Designing a small binder for Campylobacter flavodoxin

This site on Campylobacter flavodoxin poses a mixed chemical problem: greasy side chains lie beside charged ones and glycine-rich loops. A binder must cover the greasy surface without stranding polar groups away from water. The structures and outcomes here are all computed, not measured.

Target: MSKIGVIYGSNGGDTKEVAEYIASKFDSEVIDVKDLSVDFFDKFDKFIFAASTHGHGELQKDFKAKLNVVAEASFINKTVALVGVGGQVKHPSTFIDGLVEFLPLIRGAKLVGASDVDGYKFTHSLALINGKFVGAAIDFKNDPEWKTRADKWVASVKGEF

Starting binder: SIRERIKELFLRIVENFGDYFPPENVEEWYELFMKKKLKRYELKLGDLDKFLEDEDEDDDDDF

Computed backbone of the complex, before any changes:
């Protein structure tokens, strides 16, 4: 498996911790989205985007500020997986909605890593399409077994990269 | 308009990933996508301080 570029957007560090844990399971380079430039996308053919969802279903602010950089890149012949970090208790009607903001931008990509709800309790998510999340869904604060959930996702998505 | 911008984003999603996992009820998904995105724009235009307070209530990544 070729090296993976892992990009995270994190306010308080929860998403950073999730991203770093997942990245440790791959040969990877990890960056904070604040440091993202288009050149990063030329270094790899495989990417993981890890971002939190806030308040009214918005993508994490630093990632949101860099979506123009994502839009400039070409993902033709590239594979992308998404990791959403969110709070199913505090924001049950917008759980990881922010992930859908990537979908109009990652043109040409093979999107991998769809996952099951697998016991999570929320009322609605835009990222849940035909019974599956479009990526990993991690509730860092409320799921004490989030590393086990991430391990299961990593084992599954490795076959798709 | 804001509505047209949001519709354009939806059409790009369908263009990029319509073959991978199109919503089984695409009209329902579109209406909720539109409703959620319009609500966010309306809140930003109406009261920035209140909108930021609601969004950053705990000041944590997972919310």
């Amino acid at each position: 498996m070729s090296k993976i570029g892992v990009i995270y957007g994190s306010n308080g560090g929860d998403t950073k911790e999730v991203a770093e844990y997942i990245a440790s399971k791959f040969d990877s380079e990890v960056i904070d989205v604040k440091d993202l430039s288009v050149d990063f996308f030329d270094k790899f053919d495989k990417f993981i985007f890890a971002a939190s969802t806030h308040g009214h279903g918005e993508l994490q602010k630093d990632f949101k500020a860099k979506l123009n950089v994502v839009a400039e890149a070409s993902f033709i012949n590239k594979t992308v997986a998404l990791v959403g970090v969110g709070g199913q208790v505090k924001h049950p009607s917008t759980f990881i909605d922010g992930l859908v903001e990537f979908l109009p931008l990652i043109r040409g990509a093979k999107l991998v890593g769809a996952s099951d709800v697998d016991g999570y309790k929320f009322t609605h998510s835009l990222a849940l399409i035909n019974g599956k999340f479009v990526g990993a869904a991690i509730d860092f604060k409320n799921d004490p077994e989030w590393k086990t959930r991430a391990d299961k996702w990593v084992a599954s998505v490795k076959g798709e990269f | 308009s804001i509505r047209e911008r949001i519709k354009e984003l939806f059409l790009r999603i369908v263009e990029n990933f319509g073959d991978y996992f199109p919503p089984e009820n695409v009209e329902e998904w579109y209406e909720l996508f539109m409703k959620k995105k319009l609500k966010r724009y309306e809140l930003k235009l109406g009261d920035l301080d209140k909108f930021l307070e609601d969004e950053d209530e705990d000041d944590d990544d997972d919310f």

Edited residues belong to the binder, and the residues they touch belong to the target. Each variant is made from, and compared with, the current lead, initially the starting binder.

Problem: D58, in the binder's acidic tail, makes no steady contact. Should D58I be a priority to make?

Solution: No, predicted binding falls. I58 rests against T53, G86 and H91, but these added contacts do not explain the loss.

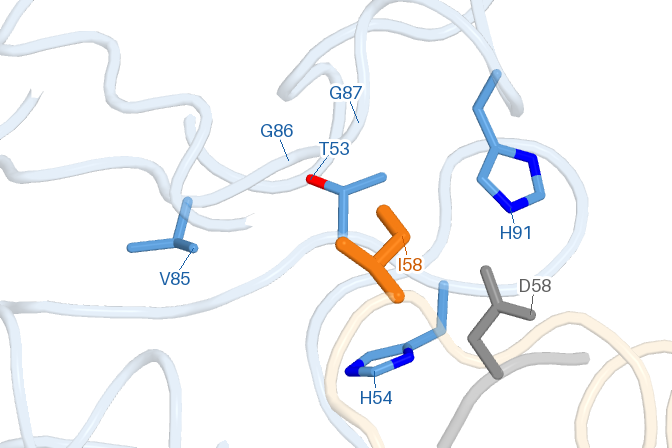
D58I near target T53, G86 and H91, with the old side chain gray, the new one orange and target residues blue. These views use one predicted model apiece and draw its polar contacts as dashes; the text follows the consensus of the predictions, so the two can differ.

Problem: Loop residue F17 lies against L103, I106 and L111, and terminal F63 against H91. Does F17A+F63Q compromise binding?

Solution: Yes, severely, by prediction. No reliable bound arrangement emerges. Removing two aromatic rings may leave this particular design too little to hold on with.

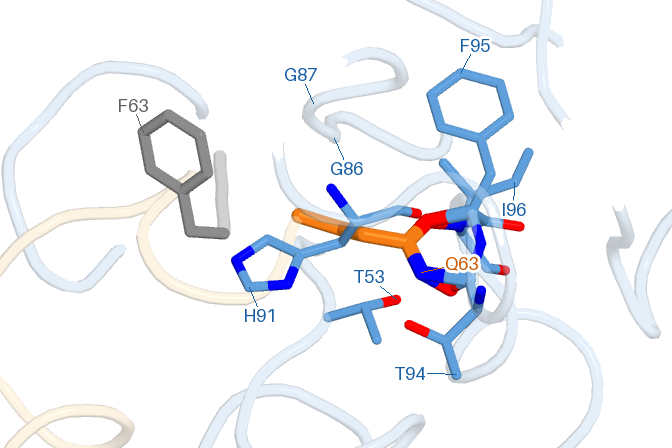
F63Q with target T53, G86 and H91.

Problem: Loop residue G18 has no lasting contact, while F63 touches H91. Is G18P+F63Q a gain, a loss or neutral?

Solution: A predicted gain, and the new lead. Q63 forms backbone hydrogen bonds with T53 and G86, and binder W29 and F33 reach V100. P18 stays off the target but may stiffen its loop. Neither edit can be credited alone, although F17A now looks the likelier cause of the previous loss.

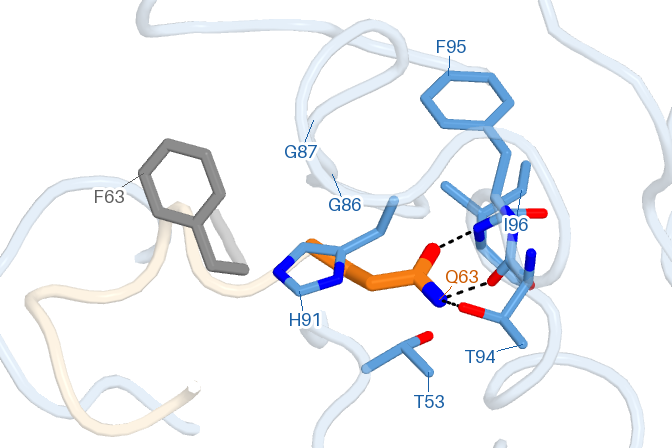
F63Q beside target T53, G86 and H91.

Problem: F17 covers the L103 patch. K36, in helix 2, pairs with D97, bonds to S93's backbone and touches L126. E53 sits near the like-charged E58, and D61 grazes D14 and K141. Is F17M+K36I+E53K+D61T predicted to bind more strongly?

Solution: No, it appears much weaker, and the binder shifts. M17 misses I106, I36 keeps only L126, K53 is free and T61 scarcely touches. Losing the lysine's polar partners is one plausible cause.

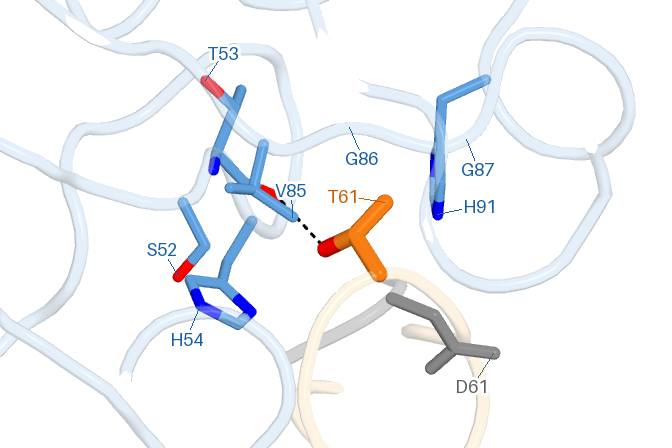
D61T near target S52, T53 and H54.

Problem: F17 covers its patch, tail residues D56 and D59 brush G55 and G12, and Q63 bonds to T53 and G86. Does F17W+D56A+D59P+Q63Y tend to improve or spoil binding?

Solution: It tends to spoil predicted binding. W17 keeps the patch and adds a hydrogen bond to L103's backbone, but A56, P59 and Y63 make no steady contact. The tail's lost hold may outweigh that addition.

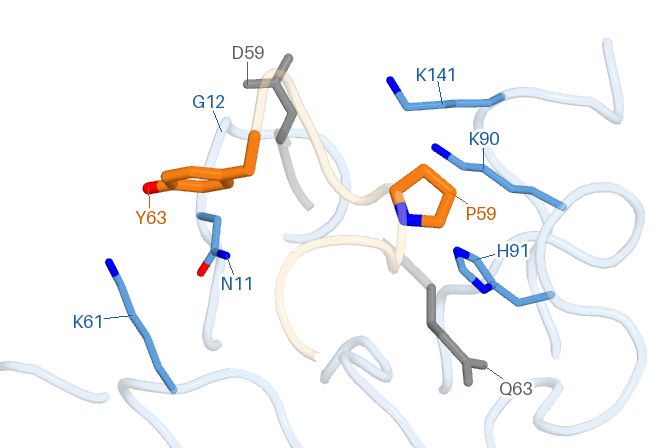
Q63Y and D59P with target G12, K90 and H91.

Problem: N16, in helix 1, hydrogen-bonds to L103's backbone, next to F17 on its patch. With N16R+F17M, would binding strengthen?

Solution: No, it is expected to weaken sharply, and no dependable pose is found. Long, charged arginine may be a poor substitute for a short amide, though M17 could share the blame.

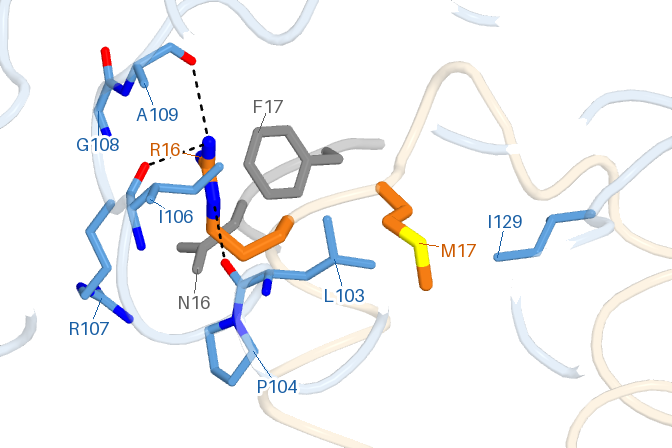
N16R and F17M near target L103, P104 and I106.

Problem: R12, in helix 1, touches P104 near the positive R107. E53 is near E58, and D60 and D61 skim D14. Does R12W+E53D+D60H+D61Q deserve priority?

Solution: No, predicted binding drops steeply. W12 lies on P104 and R107, while the other new residues touch little or nothing. The binder moves and its N16 loses the bond to L103, possibly costing more than relieving repulsion gains.

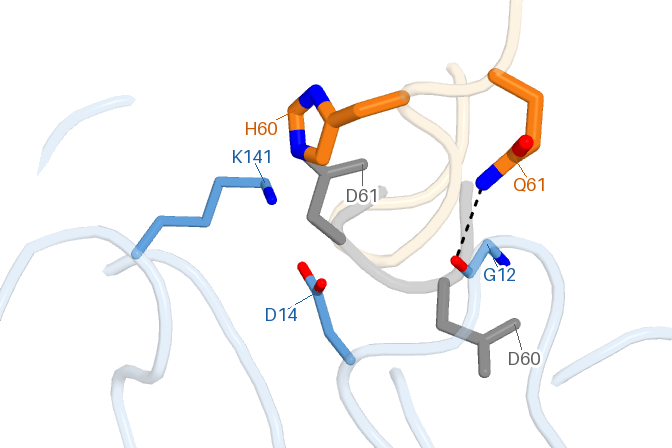
D61Q and D60H with target G12, D14 and K141.

Problem: R40, in helix 2, touches H56 and E58, bonds to G57's backbone and pairs with E101. Does R40H compromise binding?

Solution: No, it matches the lead in prediction and is not kept. H40 hydrogen-bonds to E58, which may make up for the lost salt bridge.

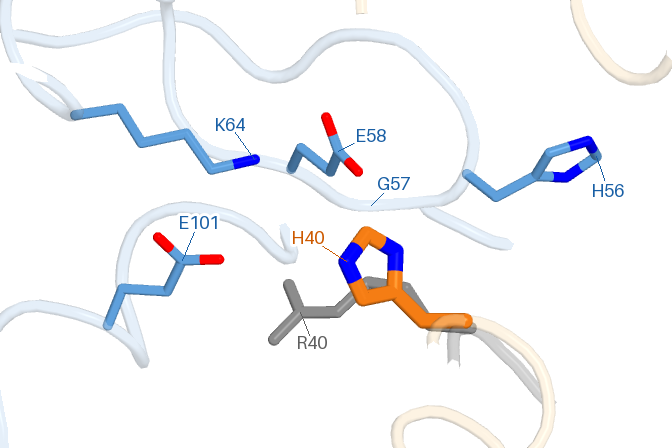
R40H among target H56, G57, E58 and E101.

Problem: F17 covers its patch, loop residue N25 bonds to N130, helix 2's L43 touches H56, and D60 grazes G12 and D14. Is F17Y+N25K+L43Q+D60N a gain, a loss or neutral?

Solution: A predicted loss. Y17 bonds to L103's backbone, Q43 bonds to H56 and N60 meets G12. However, K25 merely touches N130 and binder N16 loses its L103 bond, so the exchange may be a poor one.

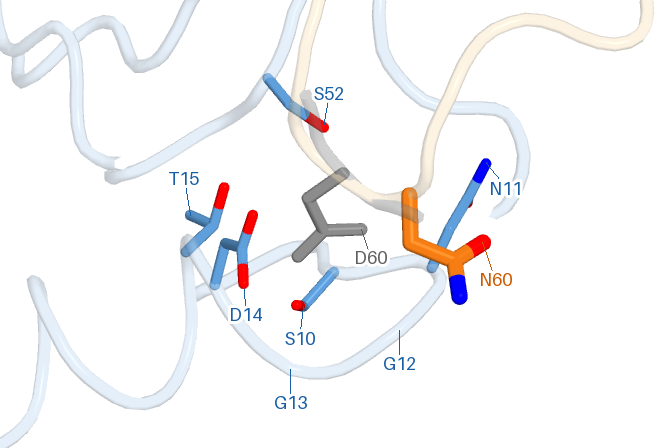
D60N beside target S10, G12 and D14.

Problem: D60 only skims G12 and D14. Is D60Y predicted to bind more strongly?

Solution: No, it appears comparable, and the lead stands. Y60 brushes G87, K90, H91 and K141, probably burying too little to help.

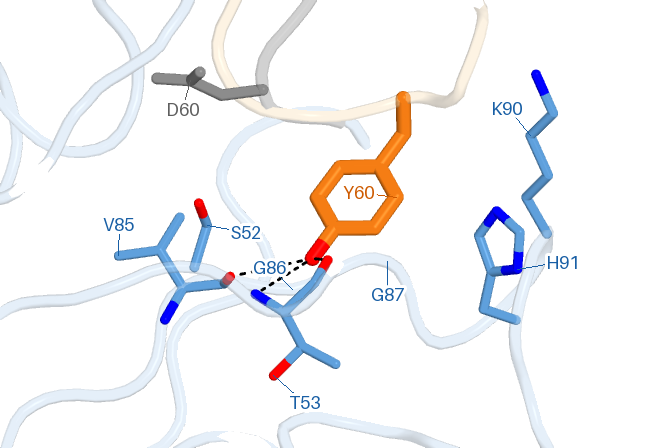
D60Y near target G87, K90 and H91.

Problem: I13, in helix 1, sits against L103 and P104. Does I13T tend to improve or spoil binding?

Solution: It tends to improve predicted binding and becomes the lead. The smaller, more polar T13 keeps only L103, while binder F51 and E55 reach H56 and G55. Other contacts disappear, so the reason is unclear.

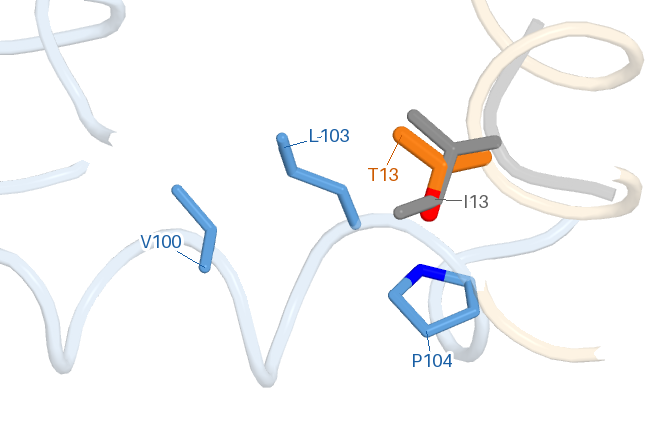
I13T with target V100, L103 and P104.

Problem: Tail residue D62 hydrogen-bonds to S10, T15 and the backbone of N11 and G12. With D62Y, would binding strengthen?

Solution: No, predicted binding stays about the same, and the edit is dropped. Y62 only grazes G12, D14 and K141. The aspartate's bonds may barely repay the cost of shedding water and fixing a flexible tail.

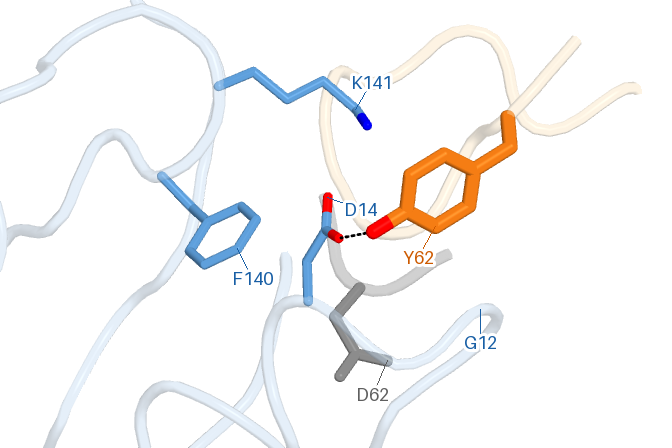
D62Y near target G12, D14 and K141.

Problem: L32, in helix 2, rests on L126. Should L32P be prioritized?

Solution: No, predicted binding falls. P32 touches H124 instead. Proline lacks the backbone NH a helix needs, so it probably distorts the helix as well as giving up the leucine contact.

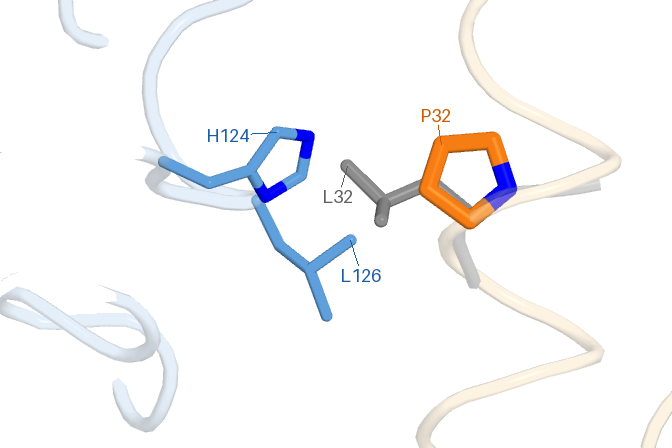
L32P beside target H124 and L126.

Problem: L9, in helix 1, touches P104, and N25 bonds to N130. Does L9S+N25Q compromise binding?

Solution: No, the prediction is level, and the lead remains. S9 hardly reaches P104, and Q25 touches N130 without the bond. Neither original contact seems essential, though new contacts with H124 may compensate.

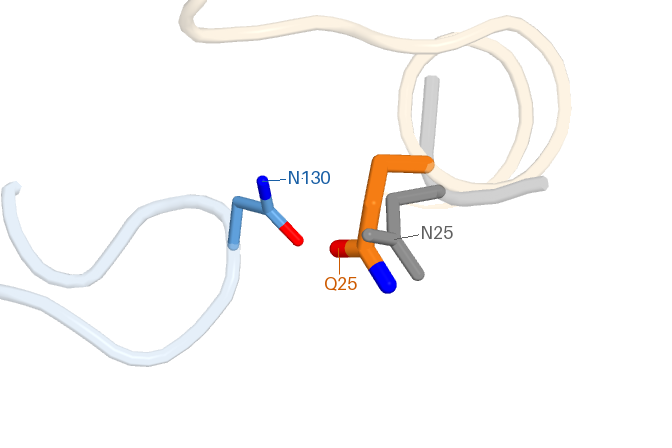
N25Q next to target N130.

Problem: L9 touches P104, T13 touches L103, F17 covers its patch and D62 bonds into the S10 loop. Is L9E+T13I+F17A+D62Y a gain, a loss or neutral?

Solution: A predicted gain, and all these edits carry forward, undoing I13T. The binder shifts. E9 touches P104 despite the nearby E101, I13 regains P104, A17 just brushes L111 and Y62 lies on K90. Binder N16 reaches I106 and F33 returns to V100. This repacking may explain why F17A is tolerated here, but no edit is isolated.

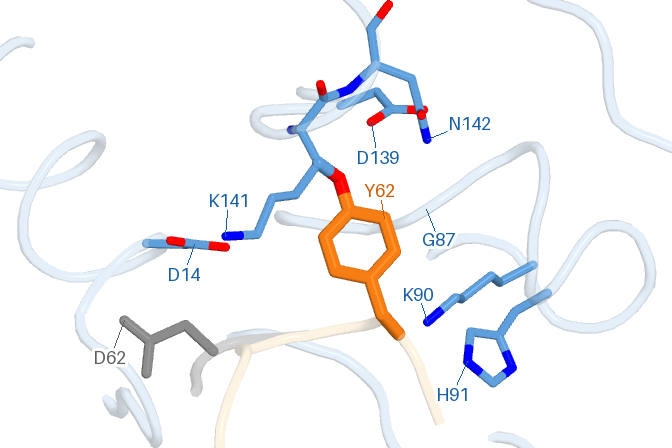
D62Y with target G87, K90 and H91.

Problem: Loop residue F21 touches I129, N25 bonds to N130, L32 touches L126 and L43 touches H56. Is F21M+N25Q+L32R+L43M predicted to bind more strongly?

Solution: No, it appears far weaker. Both methionines keep their partners and Q25 bonds well to N130, but R32 nearly leaves L126. A charge beside that greasy residue is a likely contributor.

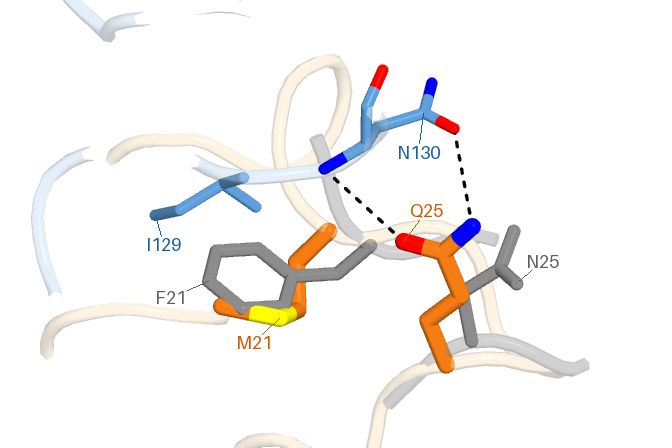
N25Q and F21M beside target I129 and N130.

Problem: Loop residue Y20 spans I129, K132 and V134, F21 touches I129, L43 touches H56 and D58 grazes G12. Does Y20L+F21W+L43Y+D58Y tend to improve or spoil binding?

Solution: It spoils predicted binding badly. L20 misses K132, W21 stays on I129, and neither new tyrosine holds a contact. Binder N25 loses its N130 bond, suggesting that the reshaped loop fits less well.

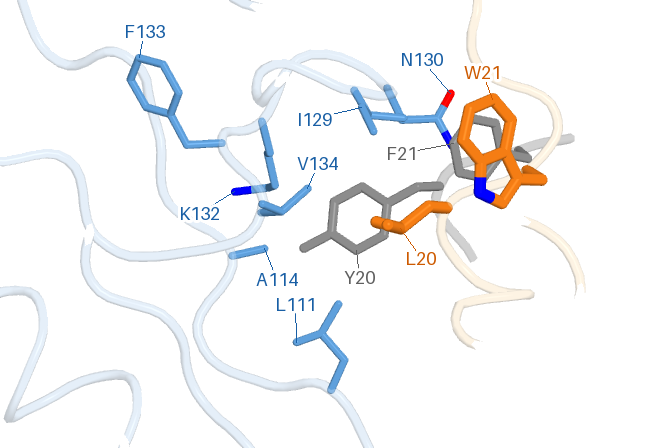
Y20L and F21W near target I129, K132 and V134.

Problem: D61 touches G86, and Y62 touches K90. With D61N+Y62A, would binding strengthen?

Solution: No, predicted binding is about unchanged, so the lead is retained. N61 and A62 use their backbones to bond to H91 and G87, suggesting that these side chains matter little.

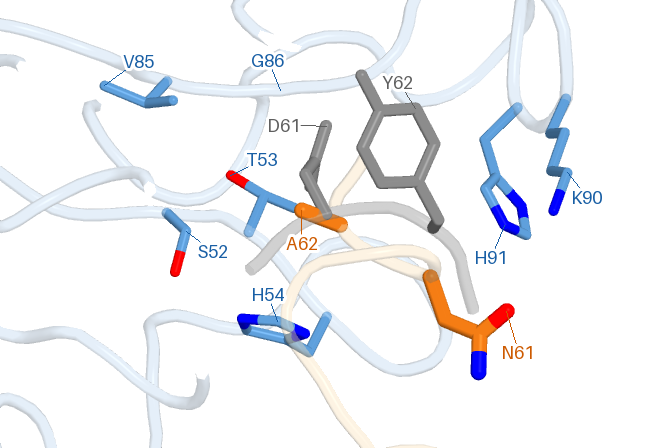
Y62A and D61N with target G86, K90 and H91.

The best design carries L9E+F17A+G18P+D62Y+F63Q. It has a confidently modelled interface and is predicted to bind far better than the start.

Final binder: SIRERIKEEFLRIVENAPDYFPPENVEEWYELFMKKKLKRYELKLGDLDKFLEDEDEDDDDYQ

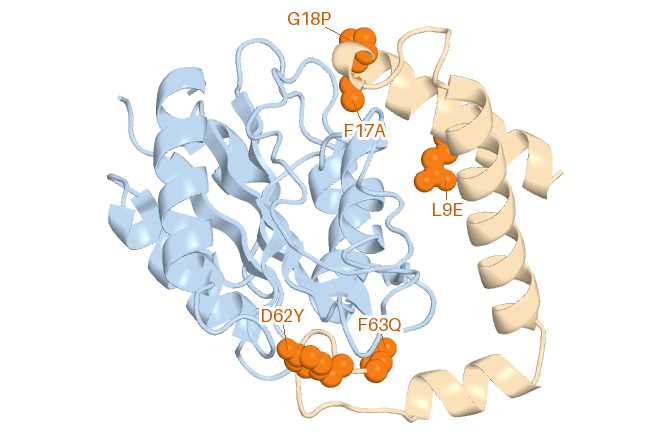
The final complex, with the target pale blue, the binder pale orange and side chains that differ from the start as orange spheres.

The predictions favor nonpolar cover for target V100, L126 and I129, supplied by binder Y20, F21, W29, L32 and F33, with L43 on H56. W29 and F33 were never edited, so their role is inferred from contacts. At target L103 and P104, they favor a compact residue at binder position 13, isoleucine or threonine depending on context, and the short amide of N16 for backbone bonding. Position 17 accepts alanine only in the shifted design.

Positive binder residues K36, K37, R40 and K44 complement target D97, E101 and E58, although histidine also serves at 40. The tail tolerates several changes at 60 to 62, and every improved design has Q63. The predictions argue against proline at 32, isoleucine at 58 and, less certainly because other edits came with them, arginine at 16 or 32 and the loss of K36.